The binder covered a patch of beta-xylosidase made up of an aromatic-rich loop, a short strand and the face of a neighbouring helix. The structures and outcomes described here all came from computation, and none was measured.

Target sequence: MNTNPGAAGLLQVSVDKPKIDTFEHFWSQVVGAGRANEGLRADWQAHLKLVHTTCGFKYVRFHGLYHDDMHVIHEIDGQHVYNFQYIDALFDAMLDMGVRPFVEFGFCPSLIATEVDTVFWWKGNGSPPKQLDQWSDLVRATVDHWIKRYGLEEVRTWYFECWNEPNLRQFFTGSRSQYYALYECTVKAVKQLDAALRVGGPATSNFVPDTRFDQDWEDYEV

Starting minibinder, 91 residues: GYSFSVEVFRDDDGTLVVVFSFVMDDDDDDDDDDDDDEEDALEDFLEAAEEFIEEMEDNNGISIEEDANYAELYFDEDGQTVFALYAEFDV

Structure prediction before any mutation:
Amino acid sequence: MNTNPGAAGLLQVSVDKPKIDTFEHFWSQVVGAGRANEGLRADWQAHLKLVHTTCGFKYVRFHGLYHDDMHVIHEIDGQHVYNFQYIDALFDAMLDMGVRPFVEFGFCPSLIATEVDTVFWWKGNGSPPKQLDQWSDLVRATVDHWIKRYGLEEVRTWYFECWNEPNLRQFFTGSRSQYYALYECTVKAVKQLDAALRVGGPATSNFVPDTRFDQDWEDYEV
Amino acid sequence: GYSFSVEVFRDDDGTLVVVFSFVMDDDDDDDDDDDDDEEDALEDFLEAAEEFIEEMEDNNGISIEEDANYAELYFDEDGQTVFALYAEFDV
């Protein structure tokens, strides 16, 4: 959260053509992005490909996999019906260029969310699901879909995490206990499909050391 | 040619933050030949960011905080695609 761009000044730098190695210098192999829906844009995909081939980033991490603009879950005749068309369009494009997903399950689809709270200008729903089994079923269906579409060997190369920065109240409105329960059911749903799938611990960012994070995490054991 | 910007500031916690920003070219449906120039510029961008960070560390006796360097590819307020590199330092 940079609240004061340009506070220290803005410099323009031009350099001679240097040698370029992989991005293994300072930065992780993961490039962060905005919401999943923005990844459907052709211009973003072209730029991701260039960054991937030039700088060597191997994974992309975005938010809002389950945001309403991805149209993942609907209710028809009182039954939840899943639609993975938008997720497939995004993941097909990434995999075709050689970039793999660093999957973040979240935010909550409005249909199964407890509240109407939103985060970001695109109104991601930061509240926990009304019922954990609705969330667990969605996660399981999603991962099962990916295994069937891309093959288990491919999906094993991905990373999975539950939510984004759940220790920040604007990103997750539930309690620590609610997040832990959400995290646990997510891990179980993924591992039920295959024990070798790489589900990380609670999805906190270590990129921004912040005393707000420390306070929010006080009851939260990693 | 291409250029990029560097921004140095302290966040609310007093952490020294350096952000290198490269604005990507908008002609996404052109042939591959424009990509060669932008590819070279991105390579220059990475090298310059590393040299700047190394100079900051050497000149100021500071170091990048563990796991506090990351990259993003996002749309800015003007709709431009920005490739940004972040580094955060202990002070």
């Amino acid at each position: 959260m940079n609240t004061n761009p340009g506070a220290a000044g803005l410099l323009q730098v031009s350099v001679d053509k240097p040698k370029i190695d992989t991005f293994e210098h300072f930065w992780s192999q993961v490039v962060g992005a905005g919401r999943a829906n923005e990844g459907l844009r052709a211009d973003w995909q072209a730029h991701l490909k260039l960054v991937h081939t030039t700088c060597g980033f191997k994974y992309v991490r975005f938010h809002g996999l389950y945001h309403d603009d991805m149209h993942v879950i609907h209710e028809i005749d009182g039954q939840h019906v899943y639609n993975f068309q938008y997720i497939d369009a995004l993941f097909d494009a990434m995999l075709d260029m050689g970039v793999r997903p660093f999957v973040e399950f979240g935010f909550c689809p409005s249909l199964i969310a407890t509240e109407v709270d939103t985060v970001f200008w695109w109104k991601g729903n930061g509240s926990p699901p009304k019922q954990l089994d609705q969330w667990s079923d969605l996660v399981r269906a999603t991962v099962d879909h990916w295994i069937k579409r891309y093959g288990l060997e491919e999906v094993r190369t991905w990373y999975f995490e539950c939510w984004n920065e759940p220790n920040l109240r604007q990103f997750f409105t539930g309690s620590r206990s609610q997040y832990y329960a959400l995290y646990e059911c997510t891990v179980k749903a993924v591992k039920q499909l295959d024990a070798a799938l790489r589900v990380g611990g609670p999805a906190t960012s270590n990129f921004v050391p912040d005393t707000r994070f420390d306070q929010d995490w006080e009851d939260y054991e990693v | 040619g291409y250029s990029f910007s560097v921004e140095v500031f302290r966040d609310d916690d007093g952490t020294l933050v350096v952000v290198f920003s490269f604005v990507m070219d908008d002609d996404d449906d052109d042939d591959d030949d424009d990509d060669d120039d932008e590819e070279d510029a991105l390579e220059d961008f990475l090298e310059a960011a590393e040299e700047f960070i190394e100079e900051m560390e050497d000149n100021n006796g500071i170091s990048i905080e563990e796991d506090a360097n990351y990259a993003e590819l996002y749309f800015d307020e003007d709709g431009q695609t920005v490739f940004a590199l972040y580094a955060e330092f202990d002070v």

At the outset, the binder's third strand paired with the target's backbone at Gly32. Its first helix ran from the target's helical Leu50 and Thr54 to the loop residues Phe26 and Trp27.

## Isoleucine in place of Glu7

Glu7, in the binder's first strand, had no lasting contact with the target. With isoleucine there, predicted affinity hardly moved, and the starting design remained the parent. The binder settled a little differently, but isoleucine found no partner either, which probably explains why losing the charge mattered so little.

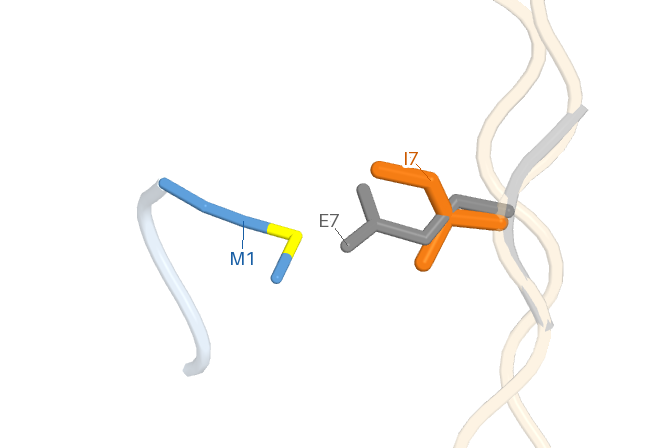
Isoleucine (orange) in place of Glu7 (gray), with target Met1 (blue) and the old binder overlaid on the new pose. These views use one predicted model apiece and draw its polar contacts as dashes; the text follows the consensus of the predictions, so the two can differ.

## Serine in place of Asp67

Asp67, in a binder loop, only grazed the target's Asn206. With serine adopted, the binder was predicted to bind much as before, and the mutation was left behind. Serine made no regular contact, while binder Glu47 reached target Ile20. The aspartate's glancing touch had apparently been worth little.

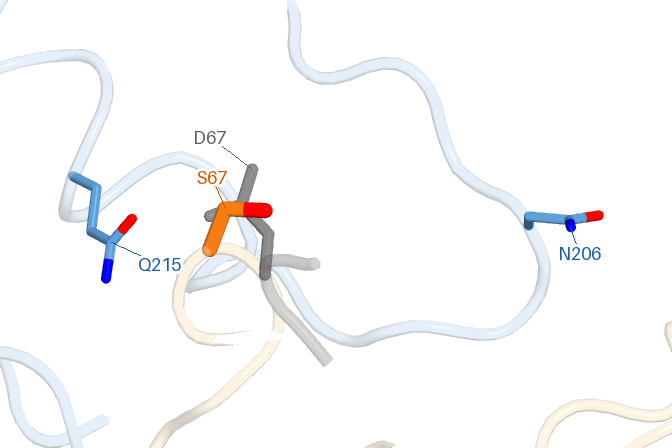
Serine in place of Asp67, with target Asn206 and Gln215.

## Isoleucine in place of Glu88

Glu88, in the binder's fourth strand, brushed the target's Phe207. The computed effect of isoleucine was neutral, so the parent stayed. Although suited in principle to an aromatic neighbour, isoleucine did not engage the target. Binder Val6 and Ala48 picked up contacts with the target's N-terminal stretch, to no evident benefit.

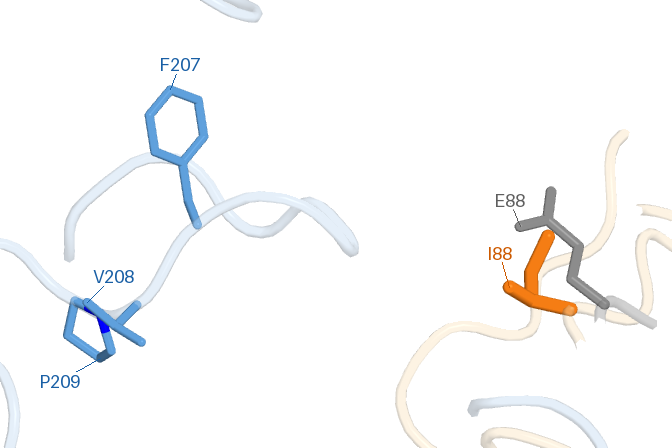
Isoleucine in place of Glu88, with target Phe207, Val208 and Pro209.

## Valine in place of Ile53

Ile53, in the binder's first helix, rested against the target's Phe26. When valine was introduced, predicted binding held steady, and isoleucine was retained. Valine still reached the ring, now joined by binder Phe20 and Ala49, and binder Asp44 formed a salt bridge with target Lys17. Either branched hydrophobic residue seemed adequate.

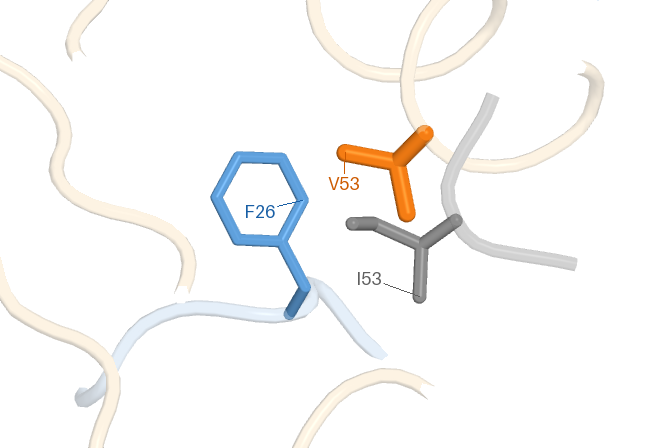
Valine in place of Ile53, with target Phe26.

## Glutamine in place of Leu85

Leu85, in the binder's fourth strand, lay against the target's Trp27. The glutamine mutant was predicted to bind worse and was dropped. Glutamine kept the contact and added a hydrogen bond to Trp27, while binder Leu42 reached target Val51. The new bond presumably could not make up for putting a polar amide where leucine had fitted against the indole.

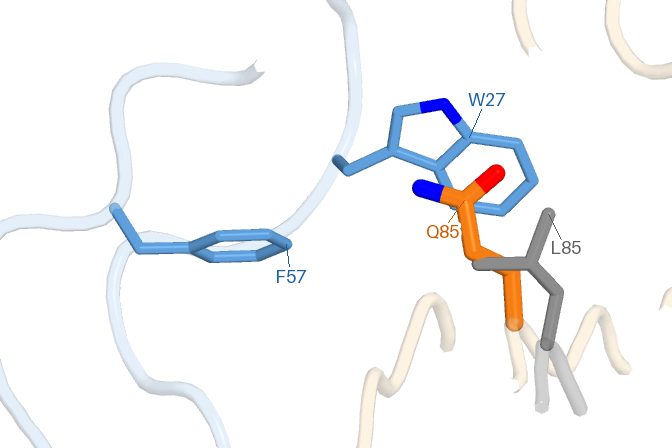
Glutamine in place of Leu85, with target Trp27 and Phe57.

## Glutamine in place of Asp44

Asp44, in the binder's first helix, just skimmed the target's Val15. Under glutamine, modelled affinity stayed about level, and the parent was unchanged. The longer side chain made fuller contact with Val15, but this lay outside the main site and seemed to add little.

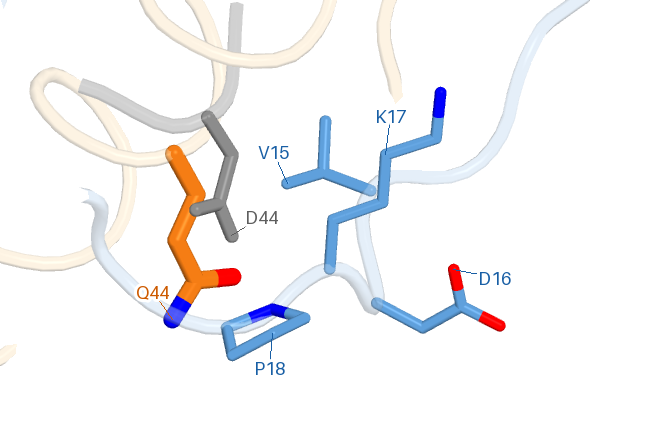
Glutamine in place of Asp44, with target Val15, Asp16, Lys17 and Pro18.

## Phenylalanine in place of Leu85

This mutation put an aromatic ring where the binder's leucine met the target's Trp27. The mutant was expected to bind more loosely than the parent and was discarded. Phenylalanine lay against target Phe26 instead of Trp27, and binder Leu42 again reached target Val51. Together with the glutamine result, this suggested that leucine's shape mattered as well as its hydrophobicity.

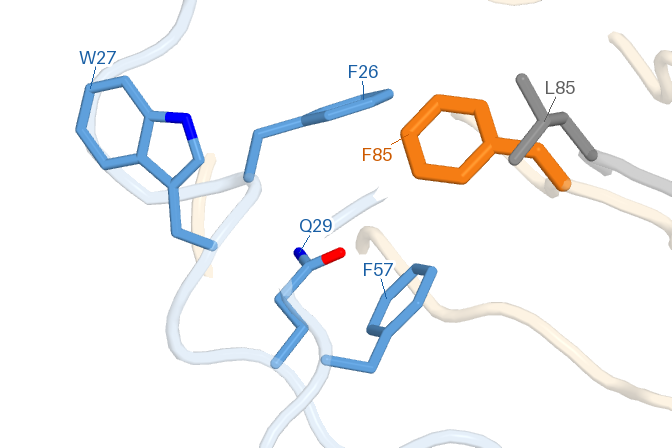
Phenylalanine in place of Leu85, with target Phe26, Trp27, Gln29 and Phe57.

## Asparagine in place of Met24

Met24, in a binder loop, covered His47 and Val51 on the target's helix. The predicted effect of asparagine was strongly negative, and methionine stayed. Asparagine scarcely reached His47, and the backbone hydrogen bond from binder Asp25 to that histidine disappeared. New contacts, including a hydrogen bond from binder Glu38 to His47, did not compensate. Methionine's long nonpolar chain had probably both covered the helix and steadied the loop.

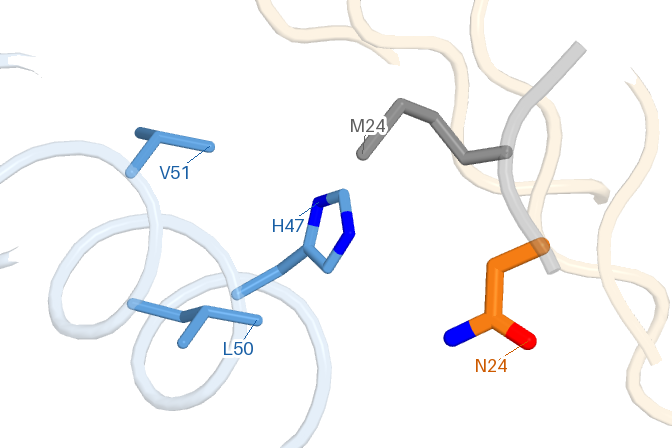
Asparagine in place of Met24, with target His47, Leu50 and Val51.

## Lysine in place of Glu50

Glu50, in the binder's first helix, touched the target's Phe26 and Trp27. When lysine was introduced, predicted binding improved, and this mutant became the parent. Lysine contacted only Phe26, and as the binder shifted, its Ile53 gained Trp27. Lysine's methylene chain and positive charge plausibly suited an aromatic neighbour better than a carboxylate did, though the repacking may also have contributed.

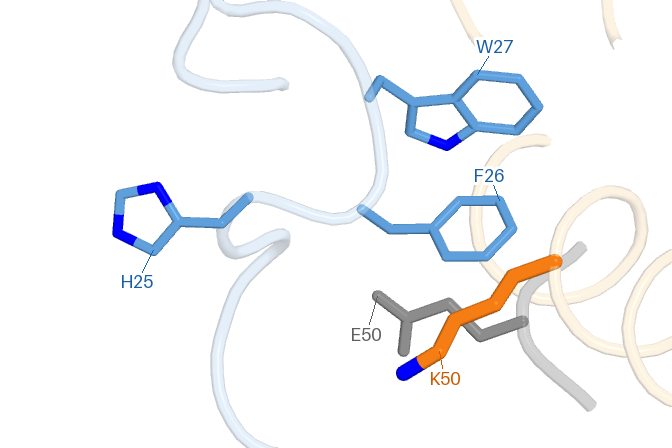
Lysine in place of Glu50, with target His25, Phe26 and Trp27.

## Lysine in place of Asn69

In the new parent, Asn69 of the third strand touched the target's Trp27, hydrogen-bonded to the backbone of target Phe26 and paired main chains with target Ser28. The lysine mutant was predicted to bind better and was carried forward, with Lys50, as the parent.

Lysine gave up the bond to Phe26 but lay against both rings and preserved the Ser28 pairing. Binder Glu54 gained Phe26 and binder Glu66 gained Trp27, while binder Ile64 lost Phe26. Broader coverage of the aromatic pair probably outweighed the lost bond.

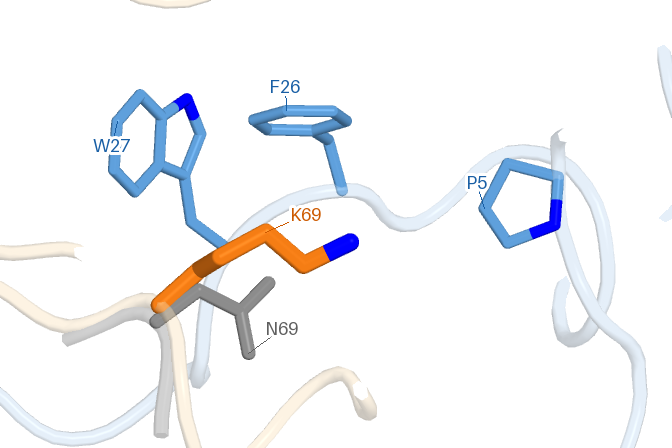
Lysine in place of Asn69, with target Pro5, Phe26 and Trp27 and the old binder overlaid on the new pose.

## Lysine in place of Phe45

Phe45, in the binder's first helix, made no consistent contact with the target. Under lysine, predicted affinity fell sharply, and the mutation was rejected. Lysine did not engage the target either, yet binder Leu46 and Ala49 lost target Trp27, and binder Asp25 lost its bond to target His47. Phe45 had probably supported the binder's own core, holding the helix in position.

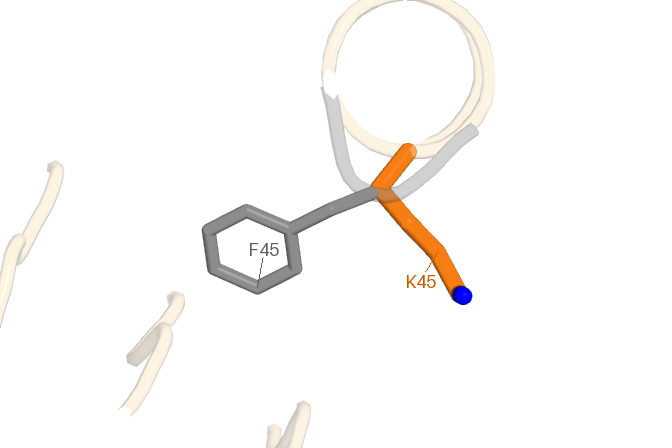
Lysine in place of Phe45, with no target residue near enough to draw.

## Histidine in place of Lys69

The parent's Lys69 lay against the target's Phe26 and Trp27 and paired with the backbone of target Ser28. With histidine, the binder was predicted to bind far more loosely, so lysine stayed.

Histidine kept these contacts and restored the hydrogen bond to the Phe26 backbone, but binder Glu54 and Glu66 lost their hold on the rings. Like asparagine, it may have favored a local bond over the wider arrangement that flexible lysine allowed. The contacts did not fully explain so large a drop.

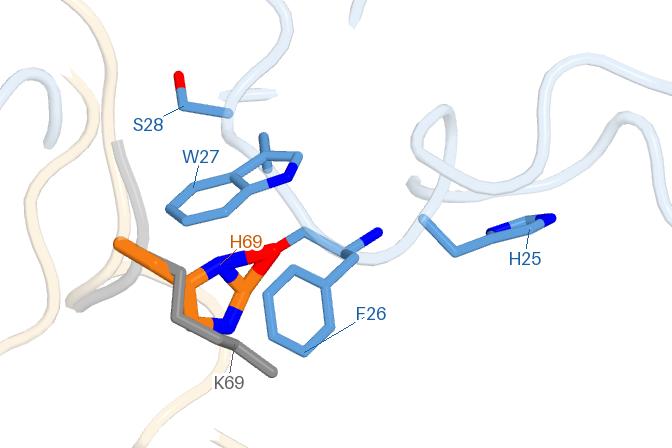
Histidine in place of Lys69, with target His25, Phe26, Trp27 and Ser28 and the old binder overlaid on the new pose.

## Alanine in place of Glu39

Glu39, in the binder's first helix, leaned on the target's Leu50. The modelled effect of alanine was neutral, and it was not kept. Alanine touched target Thr54 instead, suggesting that this position needed neither a charge nor a long side chain.

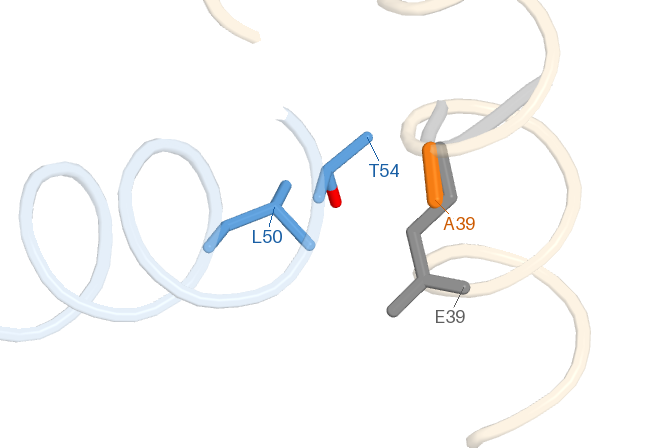
Alanine in place of Glu39, with target Leu50 and Thr54 and the old binder overlaid on the new pose.

## Leucine in place of Ile64

The binder's loop residue Ile64 had been clear of the target since Lys69 came in. When leucine was introduced, computed binding was essentially unchanged, and the parent stood. Leucine also stayed clear, though binder Glu66 reached target Ser28. Exchanging isomers away from the interface evidently altered little.

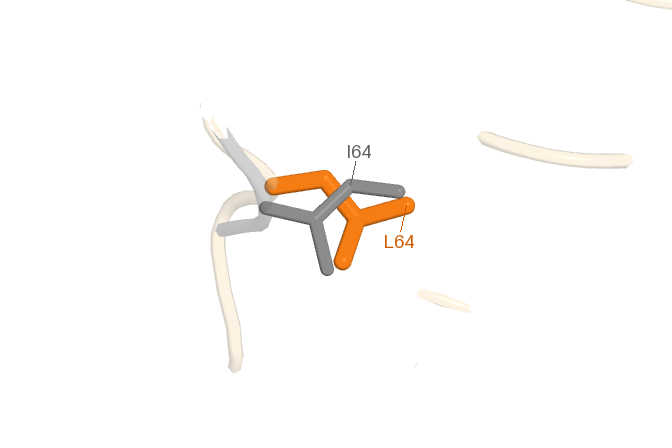
Leucine in place of Ile64, with the old binder overlaid on the new pose and no target residue near enough to draw.

## Glutamate in place of Asp36

Asp36, in the binder's first helix, had no stable partner on the target. The glutamate mutant brought no predicted gain or loss and was set aside. It preserved the charge and still made no contact, so the extra methylene presumably had nothing to act on.

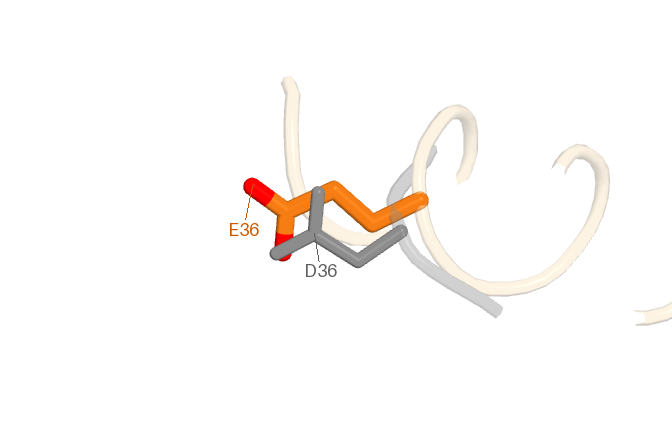
Glutamate in place of Asp36, with no target residue near enough to draw.

## What the predictions favored

The best design carried just two mutations, lysine in place of Glu50 and lysine in place of Asn69. It was predicted to bind far better than the starting design, with a confidently modelled interface.

Final sequence: GYSFSVEVFRDDDGTLVVVFSFVMDDDDDDDDDDDDDEEDALEDFLEAAKEFIEEMEDNNGISIEEDAKYAELYFDEDGQTVFALYAEFDV

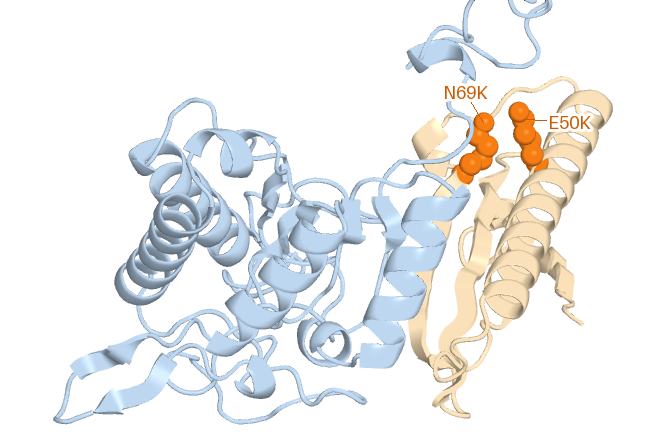
The final complex, with the target in pale blue, the binder in pale orange and the side chains that differ from the start as orange spheres.

The predictions favored close coverage of the target's Phe26 and Trp27. On the binder, that meant lysine at positions 50 and 69, leucine at 85, and isoleucine or valine at 53, with Leu46, Ala49, Glu54 and Glu66 completing the surround. At the target's helix, they favored long, nonpolar methionine at binder position 24, beside the hydrogen bond from binder Asp25 to target His47.

Binder Ala71 and Leu73 paired with the backbone of target Gly32, while the binder's Leu73, Phe75 and Phe83 supplied hydrophobic contact to the target's helix. These persisted from start to finish but were never mutated, so their preferences remained untested.

Peripheral changes made little computed difference. The predictions argued against a short polar residue at binder position 24, glutamine or phenylalanine at 85, histidine at 69, and a charge in place of the apparently structural Phe45. Above all, they did not favor adding a hydrogen bond to the target's aromatic loop at the expense of a good fit around its rings.